# Reading a Two-Chain Interface: Antibody Mutants Against a DUF7053 Protein

The surface covered here belongs to a DUF7053 domain-containing protein from leotiomyceta. It joins three kinds of ground: the edge of a strand region, a proline-rich loop, and the start of a helix. The binder is an antibody Fv, with a heavy-chain and a light-chain variable domain. Everything below about structure or binding is a computer prediction; nothing has been tested in an assay.

Target sequence: MATTSISTPLPANVSEQQVITALHNHDLMIKTLCPALVSYELDSGDSSTQATYNVTDKKPIGQTTYKLTLTNVEGGVDSLVDAKPPVGSLKIAGKWRVAGGNLQEDVEIDGNMVTKKMAKGNVEKTHPEQQSKLLEEAAKA

Starting binder, heavy-chain then light-chain: VH: EVQLVQSGPELKKPGASVKVSCKASGYTSTNYVMNWVRQAPGQGLEWMGWIDTYFDKITYADDFKGRFVFSLDTSVSTAYLQISSLKAEDTAVYYCERRNGESNWGQGTLVTVSS VL: DIQVTQSPSSLSASVGDRVTITCITSTDISKYLNWYQQKPGKVPKLLISGANTLQPGVPSRFSGSGSGTDFTLTISSLQPEDVATYYCLQTYDLPLTFGQGTKVEIK

In silico complex, binder last:
Amino acid sequence: MATTSISTPLPANVSEQQVITALHNHDLMIKTLCPALVSYELDSGDSSTQATYNVTDKKPIGQTTYKLTLTNVEGGVDSLVDAKPPVGSLKIAGKWRVAGGNLQEDVEIDGNMVTKKMAKGNVEKTHPEQQSKLLEEAAKA
Amino acid sequence: EVQLVQSGPELKKPGASVKVSCKASGYTSTNYVMNWVRQAPGQGLEWMGWIDTYFDKITYADDFKGRFVFSLDTSVSTAYLQISSLKAEDTAVYYCERRNGESNWGQGTLVTVSS
Amino acid sequence: DIQVTQSPSSLSASVGDRVTITCITSTDISKYLNWYQQKPGKVPKLLISGANTLQPGVPSRFSGSGSGTDFTLTISSLQPEDVATYYCLQTYDLPLTFGQGTKVEIK
Repeated sequence: MATTSISTPLPANVSEQQVITALHNHDLMIKTLCPALVSYELDSGDSSTQATYNVTDKKPIGQTTYKLTLTNVEGGVDSLVDAKPPVGSLKIAGKWRVAGGNLQEDVEIDGNMVTKKMAKGNVEKTHPEQQSKLLEEAAKA
Repeated sequence: EVQLVQSGPELKKPGASVKVSCKASGYTSTNYVMNWVRQAPGQGLEWMGWIDTYFDKITYADDFKGRFVFSLDTSVSTAYLQISSLKAEDTAVYYCERRNGESNWGQGTLVTVSS
Repeated sequence: DIQVTQSPSSLSASVGDRVTITCITSTDISKYLNWYQQKPGKVPKLLISGANTLQPGVPSRFSGSGSGTDFTLTISSLQPEDVATYYCLQTYDLPLTFGQGTKVEIK
């Protein structure tokens, strides 16, 4: 199990409730977290509470489709990516919380050693910008 | 169903170069790993490395860093193995294997290096 | 590099015999081990992935077991068409490493 955490201070023009509302908006979450998004579709559940989506992203070569489960909770959202890399498996669990003037994301990653290392590096490189973009969208509410 | 067809056998002299091709048909647009595997005559299987299109990374096993180069031409669905400065000990069958959950092997390419 | 030690290097058995091939790894690799079959003059074929997941079309007499460092491929009742060399491959960390192979013959 590999872990990492990302925290972004809330801008002065956005409230904690605006961020929580944005985190509960699954369309916004998917579009913000998946900048290479080709498409997504509801697989199961209810988008107002808990739903699983089939998400298709563009890669430099081809596309990849994975399952994303978003579960609304008090103060945030839980995410679970269940991906099928070409070999092995990859699960990325995120806990998104708004507290103390910060957007906090706690991440747990499961897979073989290669897959965990690659996924952790990608999360640490890309998620700070994704959090900032999400906060920008939350301010528009 | 994915099929991998490799280029034909090669007879080379030491110091020459060779480029083995591995063409995929029945291809889907999913990401994959293309392994390269060597088998010297009468010997076991040896992992040379791979092209990983999911993480967009090429990895070589230590014995294959330098003279061995993997590449991919997506316009013709073909992977390549190039071996430069050929040595007699490079004599082997070279396999490509595509993984995307499933496993599909090319038929192998015999490269013979002799003076 | 993760060392993979495969045993025996060869064996000879009768049709109907139970055959067991072992792979031992130098470090804990969880379940990330594959088994391959290579019949004489043929290309390798994946039989089992993730230590114990039988691939489609592979006869049910083949099974895999183990986790951590000790792994076993079992053929419950050897058939003439099972004459082959069998290889394990650890897929936990790079570089991937094959066992030395086990040649299986019929008496």

Residues are numbered sequentially along each chain, not by an antibody scheme.

In the starting model, the heavy-chain spans target Lys59, Ile61 and Thr64, the loop from Pro85 to Val87, and Thr115 and Met118 on the helix. The light-chain sits over target Gly111 to Val114, where loop becomes helix. Much of this surface is greasy, but lysines and exposed backbone add polar spots. Each mutant is compared with the reference, meaning the best design so far.

## Light-chain Tyr32 to Thr

Is swapping light-chain Tyr32 for Thr a good idea or a bad idea for binding? In the reference, this CDR-L1 tyrosine lies against target Gly111 and Asn112, and its side chain hydrogen-bonds to the backbone of Asn112.

A bad idea, according to the model: predicted binding drops. Thr32 makes no steady contact with the target. A likely reason is size, since threonine is much smaller and has no aromatic ring. The reference stays as it was.

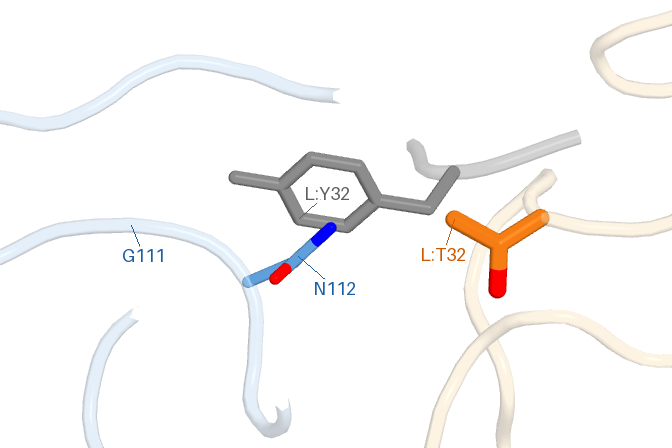
Close-up of light-chain Tyr32 to Thr, with the old side chain in gray, the new one in orange, and target Gly111 and Asn112 in blue. Each close-up shows one of several predicted models, with close polar atoms joined by dashes; the text goes by what most predictions agree on, which may be fewer bonds.

## Heavy-chain Tyr54 to His

Does heavy-chain Tyr54 to His compromise binding? This CDR-H2 tyrosine touches target Lys59, Thr64, Pro85 and Pro86, and its backbone hydrogen-bonds to Lys59.

Yes, predicted binding is compromised. His54 still meets both prolines but loses Lys59 and Thr64, including the backbone bond. Nearby, heavy-chain Thr30 gains contacts while Ser29 and Asn31 lose theirs. Histidine's smaller, more polar ring probably covers this patch less well. The reference is unchanged.

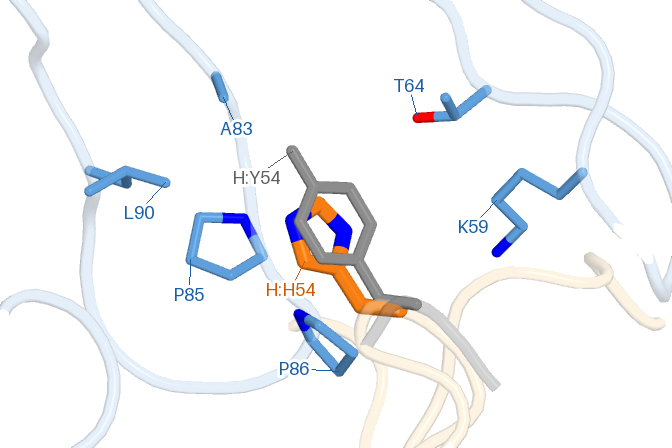
Close-up of heavy-chain Tyr54 to His, with target Lys59, Thr64, Ala83, Pro85, Pro86 and Leu90.

## Light-chain Leu94 to Ile

Suppose the reference acquires Ile at light-chain position 94: which way does binding move? Leu94, in CDR-L3, rests against target Val114.

Probably nowhere; the prediction stays flat. Ile94 keeps the Val114 contact, as might be expected when one greasy side chain replaces another of equal size. A few heavy-chain contacts disappear without a visible effect on the ranking. The reference keeps Leu94.

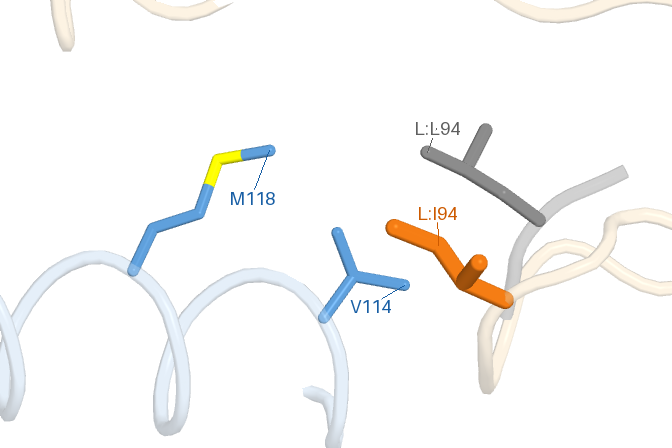
Close-up of light-chain Leu94 to Ile, with target Val114 and Met118.

## Light-chain Tyr92 to Trp

With Trp in place of light-chain Tyr92, what outcome for binding would you anticipate? The CDR-L3 tyrosine touches target Asn112 and Met113, and its backbone hydrogen-bonds to both.

An improvement, the model predicts. Trp92 still covers Asn112 and Met113. Its backbone now bonds with Met113 and Val114, giving up the bond to Asn112. The larger aromatic surface may suit this stretch better, though the list of residues it covers does not grow. This mutant becomes the new reference.

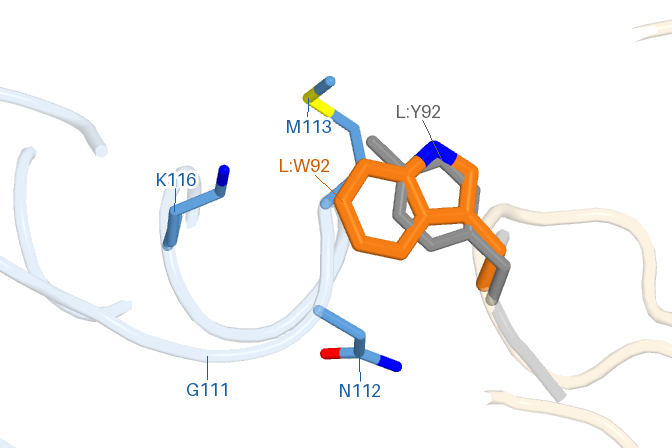
Close-up of light-chain Tyr92 to Trp, with target Gly111, Asn112, Met113 and Lys116.

## Heavy-chain Phe55 to Thr

Heavy-chain Phe55 to Thr: good or bad for binding? Phe55, in CDR-H2, lies against target Thr115 and Met118 on the helix.

Bad, by the prediction: binding falls. Thr55 reaches Met118 only, and heavy-chain Lys57 loses its own contact there. Heavy-chain Asn31 picks up Thr64, which does not seem to compensate. Threonine probably offers too little greasy surface for this part of the helix. The reference retains Phe55.

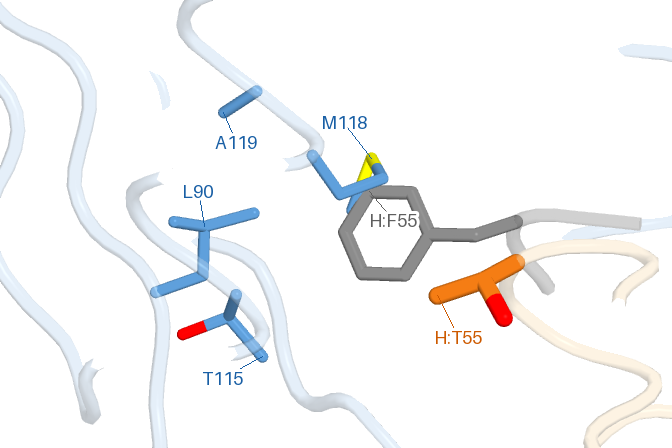
Close-up of heavy-chain Phe55 to Thr, with target Leu90, Thr115, Met118 and Ala119.

## Heavy-chain Tyr54 to Phe with Phe55 to Leu

Do these two neighboring heavy-chain mutations, Tyr54 to Phe and Phe55 to Leu, harm binding when made together? Tyr54 now touches target Pro85 and Pro86, with a backbone bond to Lys59; Phe55 touches Thr115 and Met118.

They do, as modelled: binding is weaker. Phe54 holds both prolines but loses the backbone bond, and Leu55 keeps only Met118. New hydrogen bonds from heavy-chain Asn31 to Lys59 and Thr64 do not prevent the decline. Reduced contact at both positions may explain it, but the pair cannot be separated. The reference stands.

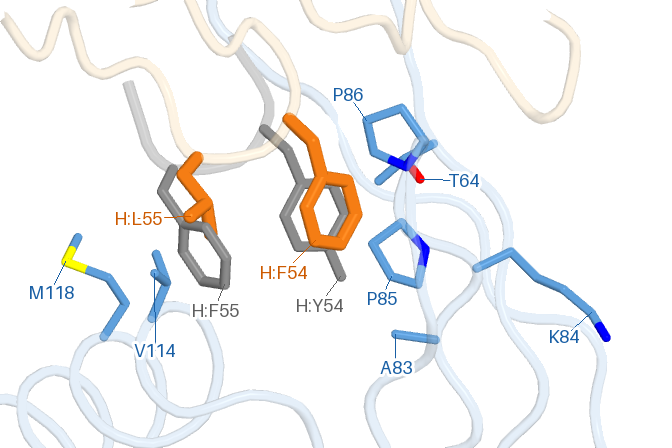
Close-up of heavy-chain Tyr54 to Phe and Phe55 to Leu, with target Thr64, Ala83, Lys84, Pro85, Pro86, Val114 and Met118.

## Heavy-chain Val33 to Ala with Light-chain Leu94 to Ile

If the reference takes on heavy-chain Val33 to Ala and light-chain Leu94 to Ile together, which direction would binding move? Val33, in CDR-H1, rests against target Pro86, and Leu94 against Val114.

Upward, most likely. Both new residues keep their old contacts, but the modelled pose shifts. Heavy-chain Thr30 and Asn31 gain bonds to Thr65, while Tyr54 leaves the prolines. The smaller alanine may allow this resettling. Leu94 to Ile was flat on its own, but in an earlier reference, so the credit remains shared. This double mutant becomes the reference.

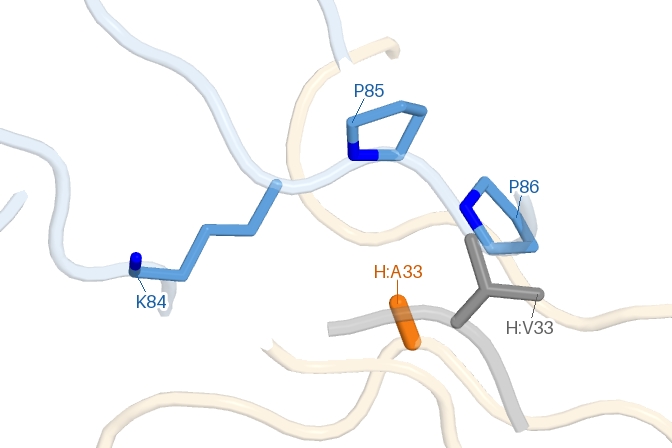
Close-up of heavy-chain Val33 to Ala, with the old binder laid onto the new pose and target Lys84, Pro85 and Pro86.

## Heavy-chain Ile51 to Val

What would you expect from heavy-chain Ile51 to Val? Ile51, in CDR-H2, has only marginal contact with target Ile61 and Pro86.

Better binding, by the computation. Yet Val51 has the same marginal contacts, and elsewhere heavy-chain Asn31 loses Thr65 and Arg99 loses Val87. The contacts do not explain the gain. The mutant is carried forward as the reference.

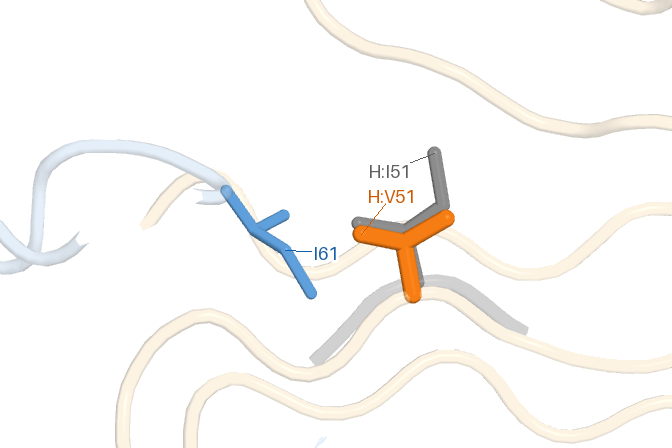
Close-up of heavy-chain Ile51 to Val, with target Ile61.

## Heavy-chain Asn31 to Ser

Good idea or bad idea: heavy-chain Asn31 to Ser? In the reference, the Asn31 side chain hydrogen-bonds to the backbone of target Lys84.

Neither, really; predicted binding holds steady. Ser31 loses that bond and has only slight contact with Gln63 and Thr64. The bond apparently contributes little to the prediction, perhaps because a polar side chain at this spot can be satisfied in other ways. The reference keeps Asn31.

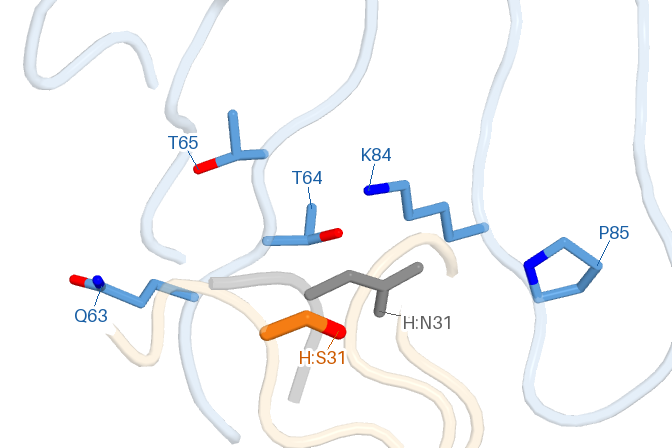
Close-up of heavy-chain Asn31 to Ser, with target Gln63, Thr64, Thr65, Lys84 and Pro85.

## Heavy-chain Ser29 to Thr with Phe55 to Asp

Is binding compromised when heavy-chain Ser29 becomes Thr and Phe55 becomes Asp? Ser29 touches target Thr65, and Phe55 now lies among Leu90, Met118 and Ala119.

Yes, and severely, in the model's estimate. Thr29 has no steady contact, Asp55 is left only at the margin of Met118, and the pose shifts. A negative charge facing greasy residues is a plausible cause, though the Ser29 mutation was never separated from it. The reference is retained.

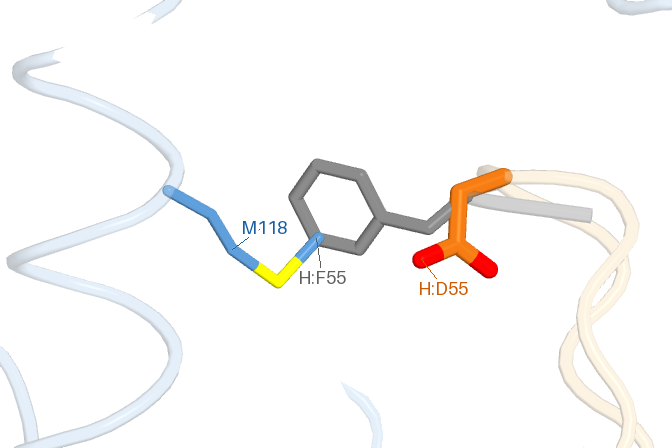
Close-up of heavy-chain Phe55 to Asp, with the old binder laid onto the new pose and target Met118.

## Light-chain Thr91 to Ser

Imagine the reference with Ser at light-chain position 91: does predicted binding go up, down or nowhere? Thr91, in CDR-L3, touches target Val87, and its backbone hydrogen-bonds to Asn112.

Nowhere, most likely. Ser91 preserves both interactions. The two residues are small and polar, and the bond comes from the backbone, so little of importance seems to change. The reference keeps Thr91.

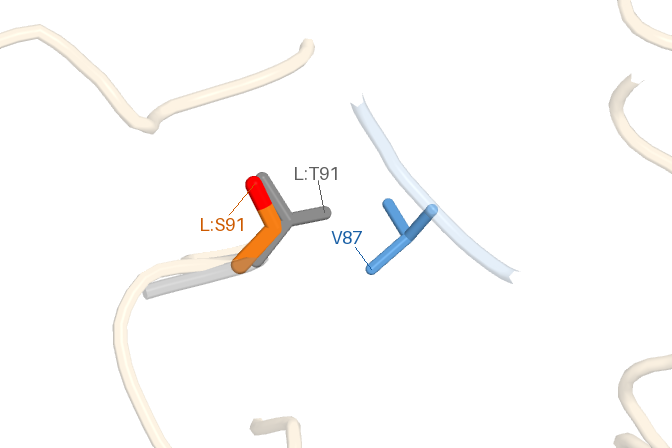
Close-up of light-chain Thr91 to Ser, with target Val87.

## Heavy-chain Tyr54 to Met with Light-chain Trp92 to Gln

If you tried heavy-chain Tyr54 to Met alongside light-chain Trp92 to Gln, what would you anticipate? Tyr54 now touches target Tyr66, Val81, Ala83, Leu90 and Ile92, with its backbone bonded to Lys59. Trp92 covers Asn112 and Met113 and shares a backbone bond with Met113.

A decline, the prediction says. Met54 keeps the backbone bond but touches only Ala83 and Leu90. Gln92 gains hydrogen bonds yet no longer rests against Asn112. Losing two aromatic side chains at once is a reasonable explanation, with the share of each unknown. The reference remains.

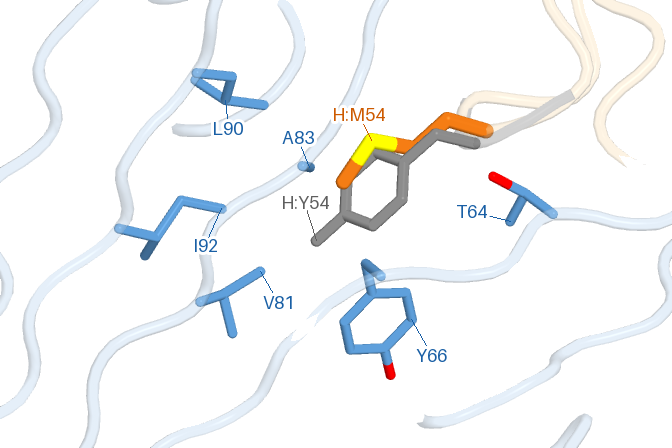
Close-up of heavy-chain Tyr54 to Met, with target Thr64, Tyr66, Val81, Ala83, Leu90 and Ile92.

## Heavy-chain Asp56 to Lys

Heavy-chain Asp56 to Lys: does this help or hurt? Asp56, in CDR-H2, touches target Lys59 and Ile61, and its side chain hydrogen-bonds to the backbone of Ile61.

It hurts, and the predicted loss is large. Lys56 meets only Pro60, and the bond to Ile61 is gone. Charge is the likely culprit: a negative side chain suits the neighborhood of Lys59, whereas a second lysine would be repelled. The reference holds on to Asp56.

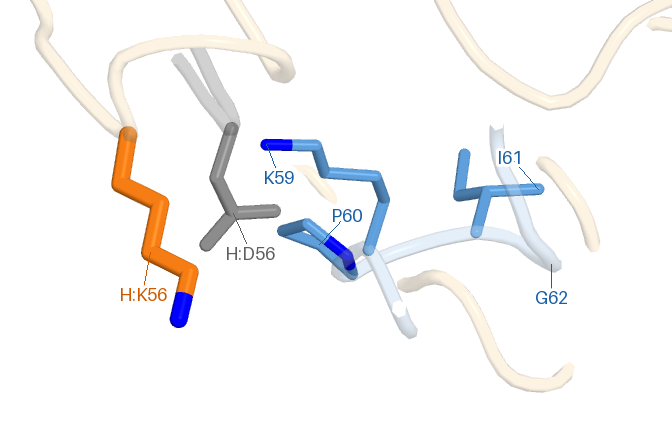
Close-up of heavy-chain Asp56 to Lys, with target Lys59, Pro60, Ile61 and Gly62.

## Heavy-chain Phe55 to Leu with Light-chain Trp92 to Phe

Tell me whether heavy-chain Phe55 to Leu plus light-chain Trp92 to Phe weakens binding. Phe55 lies against target Leu90, Met118 and Ala119; Trp92 covers Asn112 and Met113, with a backbone bond to Met113.

It does, by prediction. Leu55 touches the same three residues, while Phe92 keeps Met113 but loses Asn112. Both replacements are greasy but smaller, so reduced coverage may be the reason; which one matters more is unresolved. The reference is not replaced.

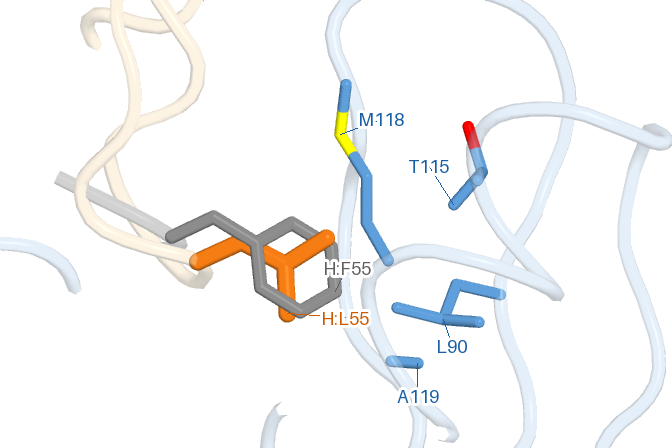
Close-up of heavy-chain Phe55 to Leu, with target Leu90, Thr115, Met118 and Ala119.

## Light-chain Ile94 to Phe

In a hypothetical where light-chain Ile94 becomes Phe, where does binding go? Ile94 rests against target Val114.

Sharply downward, most likely. Phe94 actually gains a contact, reaching Met118 as well as Val114. Elsewhere, heavy-chain Asn35 loses its bond to the backbone of Pro86, and light-chain Thr91 loses Val87. The bulkier ring probably disturbs its surroundings more than it helps locally. The reference keeps Ile94.

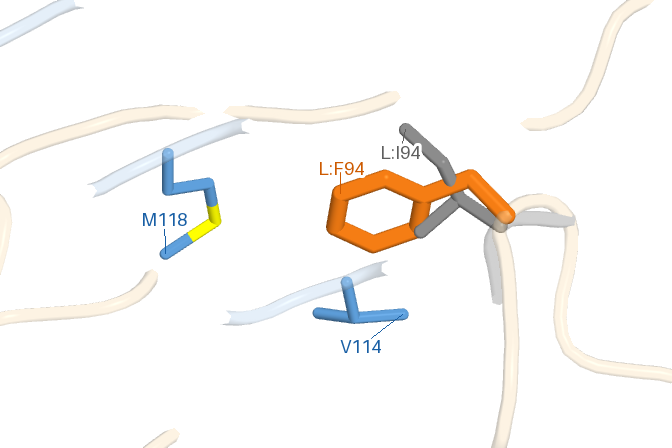
Close-up of light-chain Ile94 to Phe, with the old binder laid onto the new pose and target Val114 and Met118.

## Heavy-chain Asp52 to Phe

What would you anticipate from heavy-chain Asp52 to Phe? Asp52, in CDR-H2, touches target Pro86.

An improvement, as computed. Phe52 spans Pro85, Pro86, Thr115 and Met118, linking the proline loop to the helix. A large aromatic side chain likely suits this mostly greasy ground better than a charged one. The mutant becomes the reference.

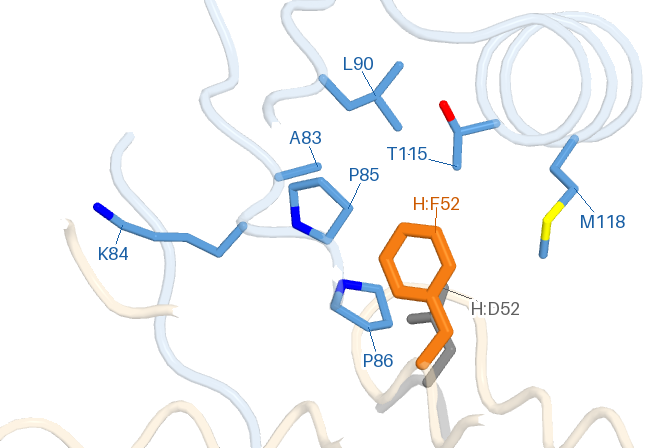
Close-up of heavy-chain Asp52 to Phe, with target Ala83, Lys84, Pro85, Pro86, Leu90, Thr115 and Met118.

## Heavy-chain Lys57 to Gln

Heavy-chain Lys57 to Gln: a good move, a bad one, or neither? Lys57, in CDR-H2, lies against target Met118.

Neither; the predicted affinity is about the same. Gln57 keeps the Met118 contact, so the positive charge does not appear to be needed here. The reference keeps Lys57.

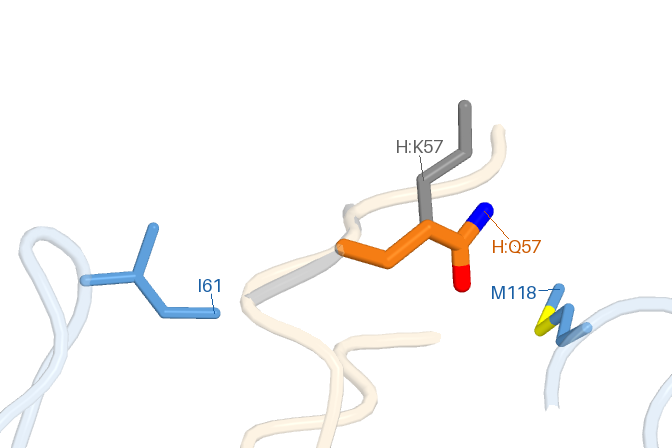
Close-up of heavy-chain Lys57 to Gln, with target Ile61 and Met118.

## The Best Design Overall

The best design carries heavy-chain Ala33, Val51 and Phe52 with light-chain Trp92 and Ile94. It is predicted to bind far better than the starting binder.

Final binder, heavy-chain then light-chain: VH: EVQLVQSGPELKKPGASVKVSCKASGYTSTNYAMNWVRQAPGQGLEWMGWVFTYFDKITYADDFKGRFVFSLDTSVSTAYLQISSLKAEDTAVYYCERRNGESNWGQGTLVTVSS VL: DIQVTQSPSSLSASVGDRVTITCITSTDISKYLNWYQQKPGKVPKLLISGANTLQPGVPSRFSGSGSGTDFTLTISSLQPEDVATYYCLQTWDIPLTFGQGTKVEIK

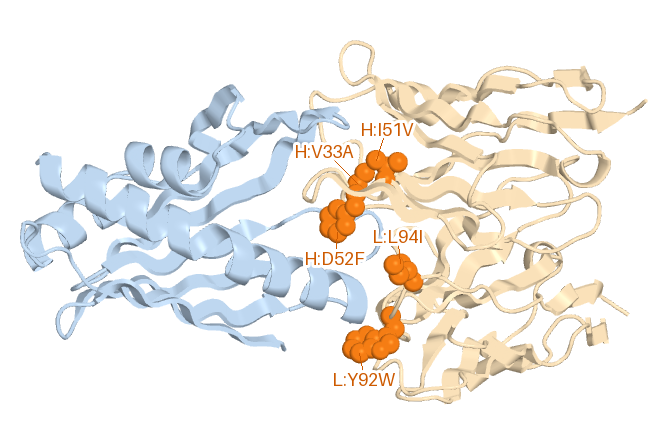
The whole final complex, with the target in pale blue, the binder in pale orange, and the side chains that differ from the start as orange spheres.

## What This Target Wants From a Binder

The predictions favor a broad aromatic surface from heavy-chain CDR-H2. Phe52 bridges the proline loop and the helix, Phe55 covers Leu90, Met118 and Ala119, and Tyr54 reaches toward Tyr66, Val81 and Ala83. Thr at 55 and His at 54 each do worse alone; the other replacements there also fail, but only in pairs. Keep Asp56 near target Lys59, and avoid a positive charge there.

On the light-chain, the predictions favor Tyr32 and Trp92 over target Gly111 to Met113. Trp improves on Tyr at 92, while the evidence against Gln and Phe comes from paired mutations. Position 94 accepts Leu or Ile, but Phe is strongly disfavored.

Heavy-chain positions 31 and 57 and light-chain position 91 tolerate the conservative changes tried. Ala33 arrives in a favorable pair, and Val51 helps for reasons the contacts do not show. Overall, the predictions favor aromatic cover on greasy ground, a negative charge beside Lys59, and restraint where space looks tight.